# Mutating an antibody Fv against a 4Fe-4S dicluster protein

The target is a 4Fe-4S dicluster domain-containing protein from Thermoprotei.

Target sequence: MSGEITNVISKDNGRFRVNIIIDRCKECGLCVYVCPRRVLRISNRINKLGYRTVEPAHIERCIGCRSCEYVCPDFAIFIEVVKK

Starting Fv, numbered sequentially along each chain: VH: EVQLQESGPSLVKPSQTLSLTCSVTGDSVSSGVWSWIRKFPGNKLEYMGYILYGGRTGYHPSLKSRISITRDTSKNQYYLQLNSVTTEDTATYYCASEQYGVWGAGTTVTVSS VL: DIVLTQSPATLSVTPGDSVSLSCRASQSIFTLLHWYQQKSHESPRLLIKYASTLESGIPSRFSGSGSGTDFTLSINSVETEDFGMYFCQQAFGILRTFGGGTKLEIK

Structure prediction before any mutation:
């Protein structure tokens, strides 16, 4: 049981924040596929497991639906609501 | 509307295997996070484990040698198997959908000679 | 394991009082914290998801706040049907964990 909070990268659009737990991502692409607004893409960032991690390439499009969060088999991505 | 219902024995003898079924309606067990949770006497809750998209599972470390969670997508059911039970496994067992925050009614299992 | 510590263990109140229940996490869980109510002989009922989002069908007297490690469930003007157990659950760790619960009881 390793530490859970080493590398989290985030972007937000003032309403929703997309958080990526870098070292949990295994490059499966399911979150990219399910996103209805095409917010996500596989990046060139390599995590400590050797996988290219997902990134919020188009954060302005995020509507906060959490489809990406619910589909991720590794619990590597989650959404937060940004308060004003 | 997602609904879950547990079924299985209410009494199991020590050293036997506890097997429970969760029947799901309103969504498919093939997607989402489907879990087993138990409540001990004294109101302590323990997250036992889950089954995810693609059939991947995760288990509480203290149970990892004894627990199995499986599913049958054609019946829209998922299952708990807990081997080598002792009286300390006496609890109310719930199945739950993490995505919807919905739990079954629970089934009380007593482990006794 | 991410440990959730709930306080107080028991809270005795009169209907109409307003109360706050605490849940503290052993590490940051961001806003991935859910609150459940469980009355005697019933299954847990989701009240608040993601720290502050009220679940559909839950009375507006319930609210949640907090992020990181410190979280609060508030009940404005407790009603008689509100007595029972309240649990927090974190969903940040791969292994989900629950707090030990707060019993809300009539004074």
């Amino acid at each position: 049981m390793s530490g859970e909070i080493t590398n989290v990268i985030s972007k937000d659009n003032g309403r929703f924040r997309v958080n990526i737990i870098i070292d949990r991502c295994k490059e499966c692409g399911l979150c990219v596929y399910v996103c209805p607004r095409r917010v996500l893409r596989i990046s060139n960032r390599i995590n400590k497991l050797g996988y290219r991690t997902v990134e919020p390439a188009h954060i302005e499009r995020c509507i906060g639906c959490r489809s990406c969060e619910y589909v991720c088999p590794d619990f590597a991505i989650f959404i937060e609501v940004v308060k004003k | 509307e997602v609904q879950l219902q547990e079924s299985g024995p209410s009494l199991v003898k020590p050293s036997q295997t506890l097997s429970l079924t969760c029947s799901v309606t309103g969504d498919s067990v093939s997607s989402g996070v489907w879990s087993w949770i138990r409540k001990f006497p004294g109101n302590k809750l323990e997250y036992m484990g889950y089954i995810l998209y693609g059939g991947r599972t995760g288990y509480h470390p203290s149970l990892k040698s004894r627990i199995s969670i499986t599913r049958d997508t054609s019946k829209n059911q998922y299952y708990l198997q807990l081997n080598s039970v002792t009286t300390e496994d006496t609890a109310t067992y719930y199945c739950a959908s993490e995505q919807y925050g919905v739990w079954g009614a629970g089934t009380t299992v007593t482990v006794s000679s | 394991d991410i440990v959730l510590t709930q306080s107080p263990a028991t809270l005795s109140v009169t209907p109409g009082d307003s109360v706050s229940l605490s849940c503290r996490a052993s590490q940051s869980i961001f806003t991935l914290l859910h609150w459940y109510q469980q009355k005697s002989h019933e299954s847990p009922r989701l009240l608040i998801k993601y720290a502050s989002t009220l679940e559909s069908g839950i009375p507006s007297r319930f609210s949640g706040s907090g992020s990181g490690t410190d979280f609060t469930l508030s009940i404005n003007s407790v009603e008689t049907e509100d007595f029972g157990m309240y649990f927090c659950q974190q969903a940040f760790g791969i292994l989900r964990t629950f707090g030990g619960g707060t019993k809300l009881e009539i004074k």

All structures and binding effects here come from computational prediction, not laboratory measurement.

## Heavy-chain V33L and Q99T

Problem: Heavy-chain V33 rests on target F75, and heavy-chain Q99 on target Y70. Would V33L with Q99T tighten or loosen the predicted grip?

Solution: Neither, likely, so the starting Fv remains the working design. Leucine still meets target F75, while threonine makes no lasting contact. The glutamine may contribute little, or the mutations may offset each other.

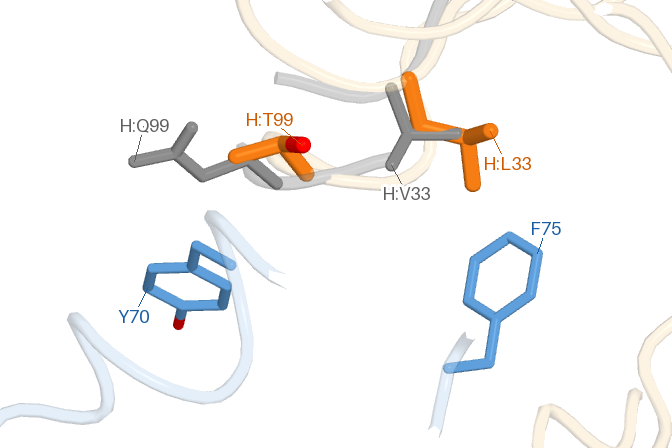
Heavy-chain V33L and Q99T beside target Y70 and F75, with old side chains gray, new ones orange and target residues blue. The close-ups each come from a single predicted structure, whose polar contacts are dashed; a bond that most other predictions lack is treated as absent in the text.

## Heavy-chain R56I and light-chain F92P

Problem: Heavy-chain R56 touches target P73 and salt-bridges to D74. Light-chain F92 lies against target I21 and F78, and its backbone hydrogen-bonds to R24. Gain, loss or no change from R56I with F92P?

Solution: A predicted loss. The antibody sits differently, with isoleucine on target Y33 and V34 and proline on target F75. Both mutations could hurt: isoleucine cannot form a salt bridge, and proline removes an aromatic ring while constraining the backbone.

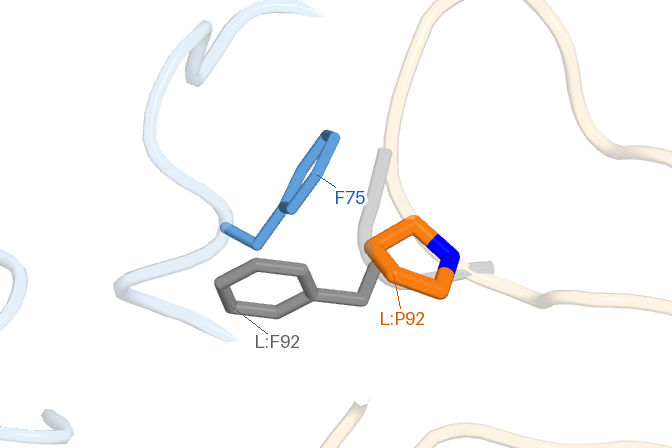
Light-chain F92P near target F75, with the old binder overlaid on the new pose.

## Light-chain F92W and G93A

Problem: Light-chain F92 contacts target I21, R24 and F78, while light-chain G93 only grazes that arginine. Is the F92W and G93A variant going to bind worse?

Solution: Yes, far worse in the prediction, which finds no reliable placement. Enlarging two adjacent residues may crowd this part of CDR-L3.

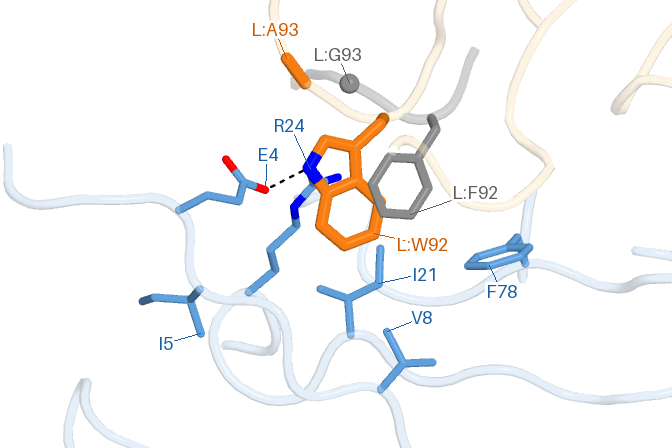
Light-chain F92W and G93A with target I21, R24 and F78.

## Light-chain S28T and F92N

Problem: Light-chain S28 has no consistent partner, whereas light-chain F92 covers target I21 and F78. Is the modelled effect of S28T with F92N on affinity positive, negative, or null?

Solution: Strongly negative, and the binding position becomes uncertain. Small, polar asparagine probably suits this hydrophobic patch poorly, though its effect is not isolated.

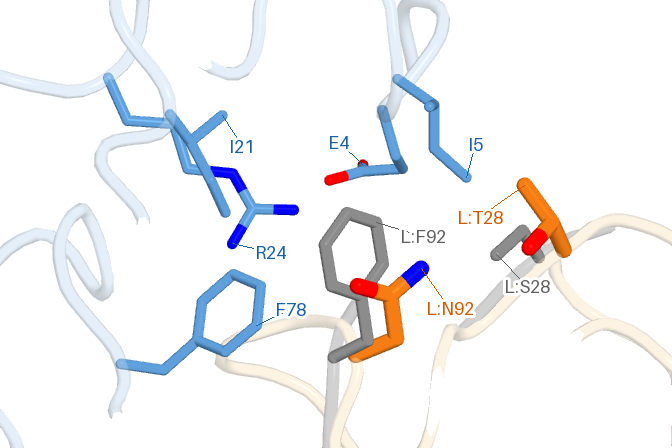
Light-chain S28T and F92N, overlaid on the earlier pose, with target I21, R24 and F78.

## Heavy-chain E98R and light-chain I94L

Problem: Heavy-chain E98 makes no stable target contact, and light-chain I94 sits against target R24 and F75. What does E98R with I94L do to predicted affinity?

Solution: It raises it, and this variant becomes the working design. The new arginine reaches target F75, and leucine keeps isoleucine's partners. Heavy-chain V33 and Y53 leave target F75 and L30 respectively, and light-chain Y50 loses its hydrogen bond to target Y70. Arginine's flat, cationic group suits aromatic rings, which may explain the pair's gain.

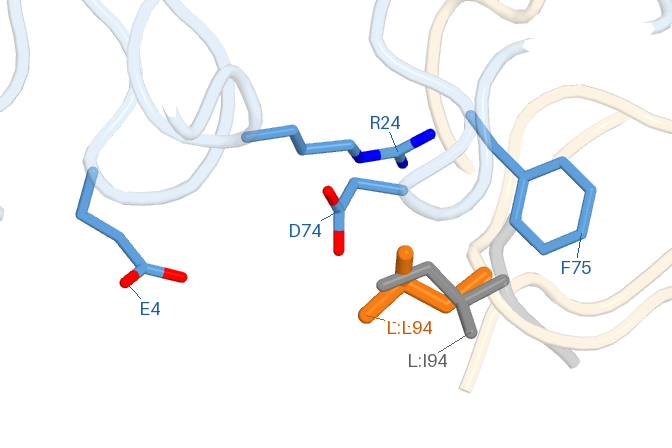
Light-chain I94L with target R24, D74 and F75.

## Heavy-chain R56L and light-chain L94R

Problem: Heavy-chain R56 engages target P73 and D74, and light-chain L94 meets target R24 and F75. How does R56L with L94R look for binding?

Solution: Poor; predicted binding deteriorates. The new leucine only brushes target P73, and the salt bridge is gone. The new arginine touches target D74 and F75 but lies near target R24, so charge repulsion may add to the cost.

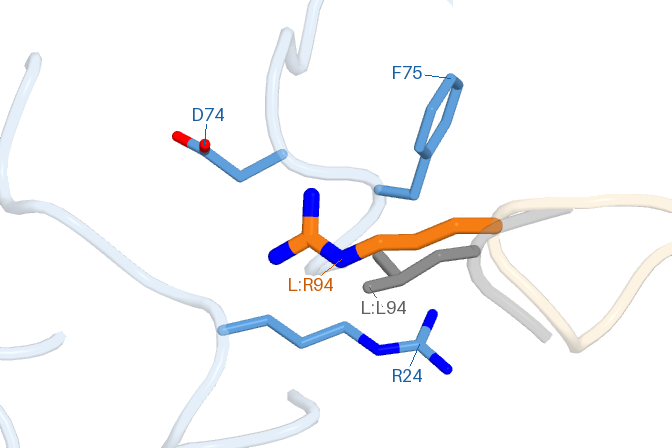
Light-chain L94R with target R24, D74 and F75.

## Heavy-chain R56Q and light-chain G93F

Problem: Heavy-chain R56 pairs with target D74, and light-chain G93 skims target R24. Would R56Q with G93F tighten or loosen the modelled grip?

Solution: Loosen it greatly, leaving no dependable pose. Glutamine's lack of charge, phenylalanine's bulk in place of glycine, or both could be responsible.

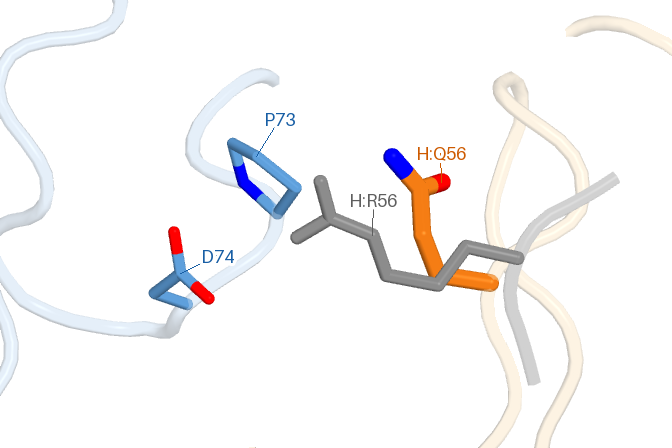
Heavy-chain R56Q, overlaid on the earlier pose, with target P73 and D74.

## Light-chain F30Y

Problem: Light-chain F30 lies across the target's strand residues V8, F78 and E80. Gain, loss or no change from F30Y?

Solution: No appreciable change is predicted, so phenylalanine stays. Tyrosine keeps the same partners, although heavy-chain R56 slips off target P73. The ring seems to do the work, with the hydroxyl merely tolerated.

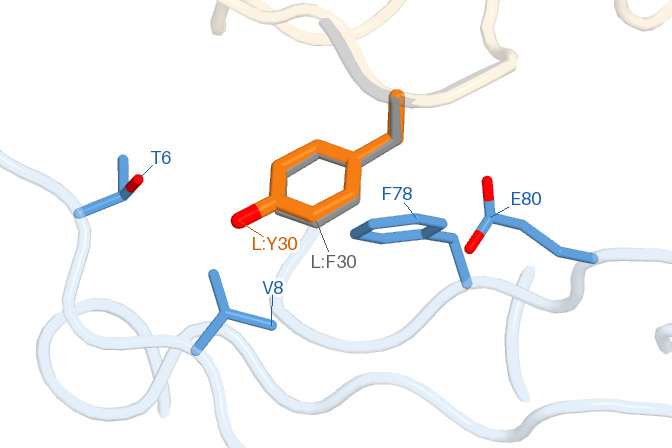
Light-chain F30Y with target V8, F78 and E80.

## Heavy-chain Y53R and Q99Y

Problem: Heavy-chain Y53 now rests on target V71, and heavy-chain Q99 scarcely reaches target Y70. Is the computed effect of Y53R with Q99Y on affinity positive, negative, or null?

Solution: Positive, and both mutations enter the working design. Arginine hydrogen-bonds to the backbone of target Y70, while the new tyrosine settles against that same helix residue. Either contact could account for the gain.

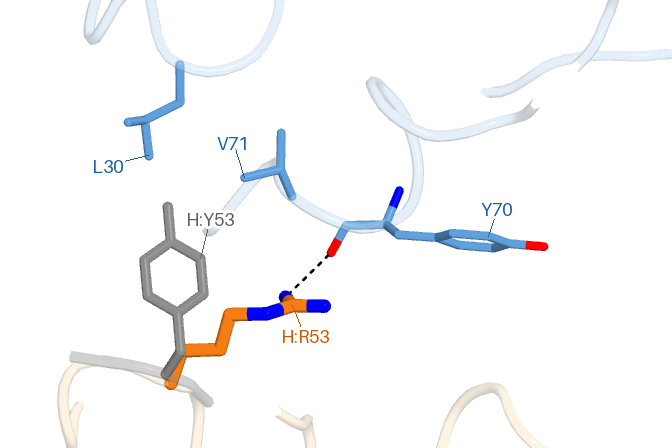
Heavy-chain Y53R with target L30, Y70 and V71.

## Heavy-chain R56K and light-chain G93N

Problem: Heavy-chain R56 bonds to target D74 and the backbone of P73, and light-chain G93 hardly meets target R24. Is the R56K and G93N variant expected to bind worse?

Solution: No, about equally, and neither mutation is kept. Lysine preserves both bonds, suggesting that either positive side chain serves, and asparagine hydrogen-bonds to target R24. Other light-chain contacts form with target R24, D74 and K83, but heavy-chain R98 loses target F75, perhaps cancelling any benefit.

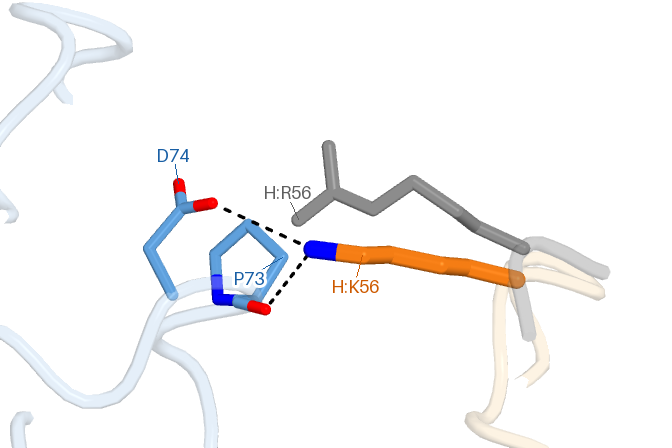
Heavy-chain R56K with target P73 and D74.

## Light-chain F30I and T31Y

Problem: Light-chain F30 covers target V8, F78 and E80, and light-chain T31 hydrogen-bonds to that glutamate through both backbone and side chain. What does F30I with T31Y do to predicted affinity?

Solution: It lowers it sharply, and no trustworthy complex emerges. Isoleucine lacks the broad ring, and tyrosine is probably too long to reproduce threonine's side-chain bond.

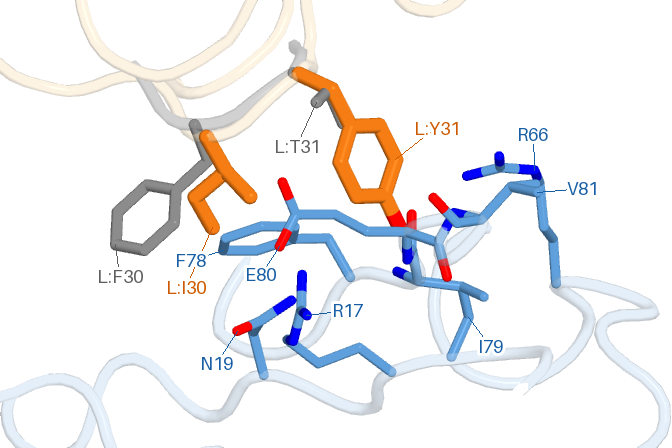
Light-chain F30I and T31Y, overlaid on the earlier pose, with target F78 and E80.

## Light-chain Y50E and F92L

Problem: Light-chain Y50 leans on target R66 and hydrogen-bonds to E69, while light-chain F92 contacts target I21, R24 and F78. How does Y50E with F92L look for binding?

Solution: Very poor; predicted binding falls steeply and the pose is unresolved. Glutamate may repel target E69, and leucine, although hydrophobic, may not fill the ring's place.

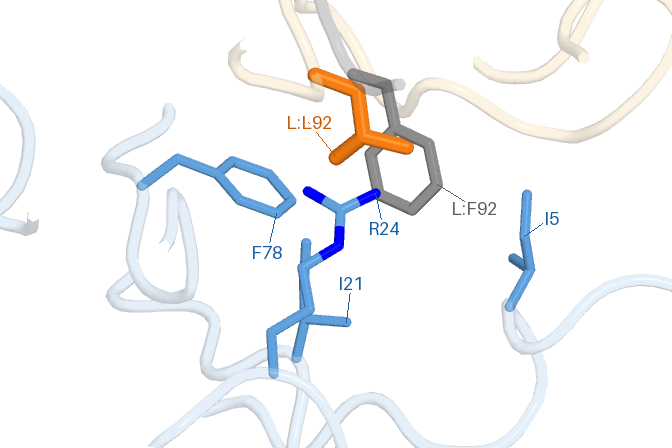
Light-chain F92L, overlaid on the earlier pose, with target I21, R24 and F78.

## Light-chain L94I

Problem: Light-chain L94 touches target R24 and F75. Would L94I, restoring the starting residue, tighten or loosen the predicted grip?

Solution: Tighten it, and the working design takes isoleucine back. Its partners are unchanged and heavy-chain R53 loses its bond to target Y70, so the contacts do not explain the gain. The result does suggest that heavy-chain E98R drove the improvement seen when it came with light-chain I94L.

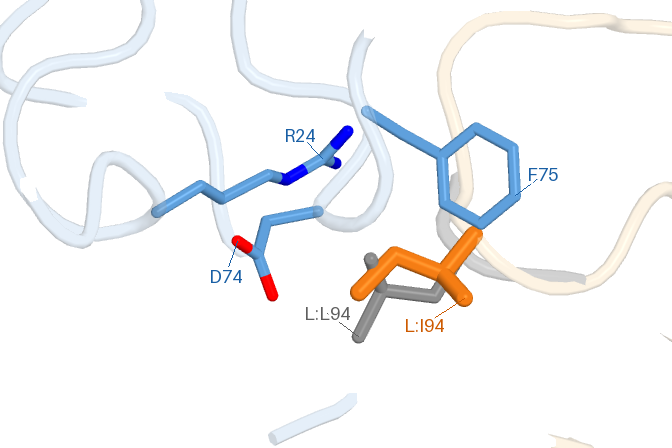
Light-chain L94I with target R24, D74 and F75.

## Light-chain F30I

Problem: Light-chain F30 still spans target V8, F78 and E80. Gain, loss or no change from F30I alone?

Solution: A large predicted loss, with no convincing placement. Since tyrosine is tolerated here and isoleucine is not, this strand surface appears to need a flat aromatic ring as well as hydrophobicity.

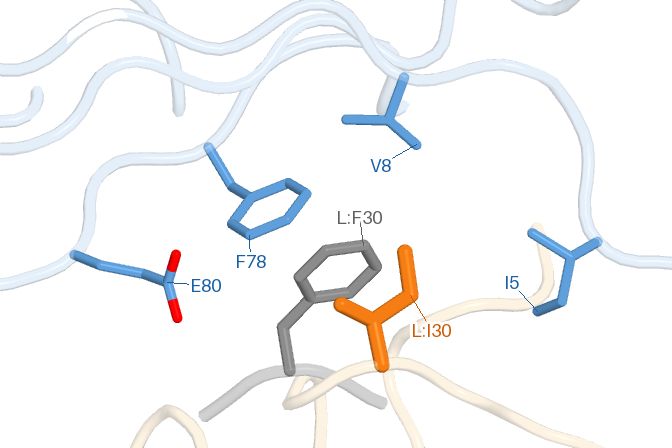
Light-chain F30I with target V8, F78 and E80.

## Light-chain T31V and Y50L

Problem: Light-chain T31 and Y50 hydrogen-bond to target E80 and E69 respectively. Is the T31V and Y50L variant expected to bind worse?

Solution: Yes, far worse, and its contacts cannot be assigned reliably. Both mutations remove a hydroxyl, probably depriving the target's glutamates of polar partners.

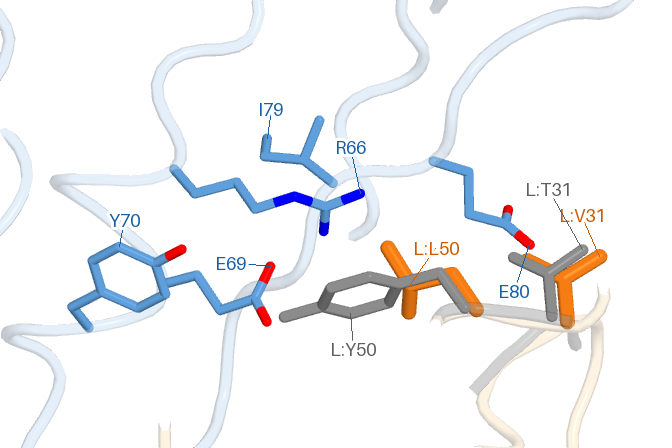
Light-chain T31V and Y50L, overlaid on the earlier pose, with target R66, E69 and E80.

## Light-chain F30I and T31F

Problem: Light-chain F30 rests on target V8, F78 and E80, and light-chain T31 also holds that glutamate. Is the modelled effect of F30I with T31F on affinity positive, negative, or null?

Solution: Strongly negative, without a settled pose. F30I alone already causes a large predicted loss, and a ring placed next door apparently cannot compensate.

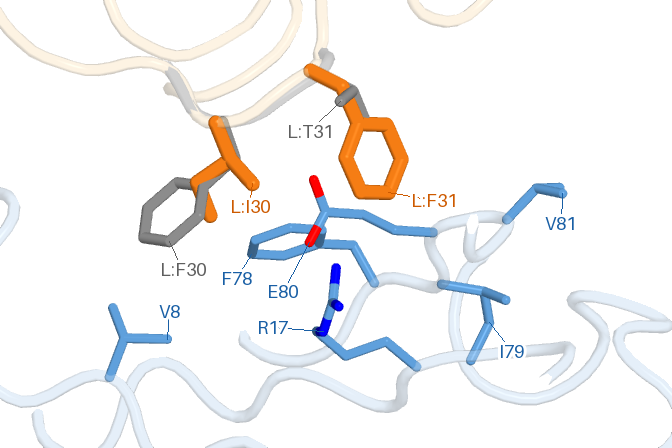
Light-chain F30I and T31F, overlaid on the earlier pose, with target V8, F78 and E80.

## Light-chain F30E and G93D

Problem: Light-chain F30 meets target V8, F78 and E80, while light-chain G93 lightly brushes target R24. What does F30E with G93D do to predicted affinity?

Solution: It lowers it greatly, leaving the arrangement in doubt. Glutamate would put a negative charge on a hydrophobic patch beside target E80, a likely penalty. The aspartate's share is unknown.

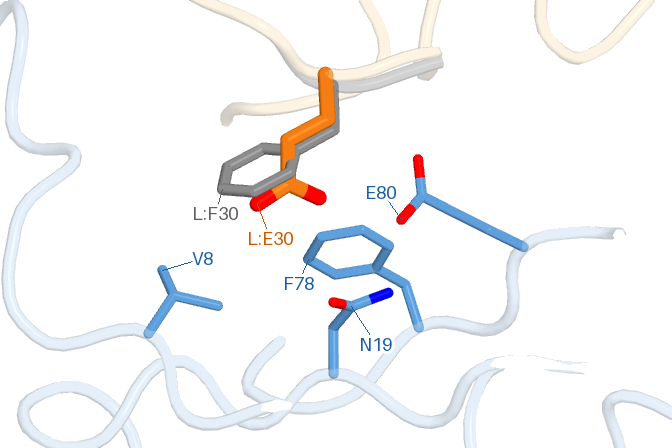
Light-chain F30E, overlaid on the earlier pose, with target V8, F78 and E80.

## Heavy-chain Y99M and light-chain L32A

Problem: Heavy-chain Y99 lies against target Y70, and light-chain L32 against target F78. How does Y99M with L32A look for binding?

Solution: Very poor; modelled binding deteriorates badly, with no clear docking position. Flexible methionine and small alanine may each cover their aromatic partner less well, but their effects cannot be separated.

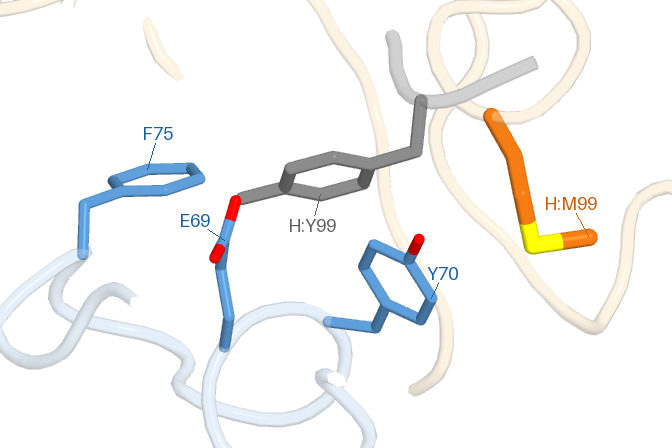
Heavy-chain Y99M, overlaid on the earlier pose, with target E69, Y70 and F75.

## What this target wants from a binder

The best design carries heavy-chain Y53R, E98R and Q99Y with the original light chain. It has a confidently modelled interface and is predicted to bind far better than the start.

Final sequence: VH: EVQLQESGPSLVKPSQTLSLTCSVTGDSVSSGVWSWIRKFPGNKLEYMGYILRGGRTGYHPSLKSRISITRDTSKNQYYLQLNSVTTEDTATYYCASRYYGVWGAGTTVTVSS VL: DIVLTQSPATLSVTPGDSVSLSCRASQSIFTLLHWYQQKSHESPRLLIKYASTLESGIPSRFSGSGSGTDFTLSINSVETEDFGMYFCQQAFGILRTFGGGTKLEIK

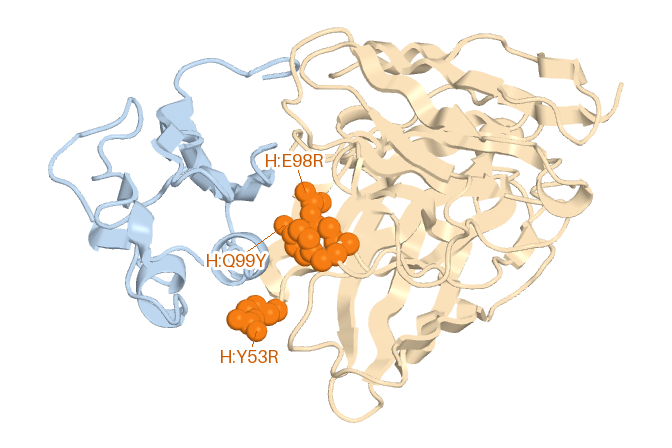
The final complex, with the target pale blue, the binder pale orange and side chains that differ from the start as orange spheres.

The predictions favor a hydrophobic light-chain cluster of F30, L32 and F92 around target F78. The case for an aromatic ring is clearest at light-chain position 30, since F92 changes only in paired mutations. They also favor hydroxyl-bearing light-chain T31 and Y50 opposite target E80 and E69, and isoleucine over leucine at light-chain position 94.

On the heavy chain, they favor arginine or lysine at position 56 for target D74, arginine at 98 for target F75, and tyrosine at 99 for target Y70. That tyrosine's benefit is not separated from that of heavy-chain R53, which ends without a stable contact. Heavy-chain Y50 and L52 also cover target F75 but are never varied.

The predictions argue against non-aromatic residues at light-chain position 30. Less directly, through paired mutations, they discourage replacing light-chain F92, shrinking light-chain L32, adding a bulky residue at light-chain position 93, removing the partners of the target's acidic residues, and placing like charges beside target R24, E69 or E80.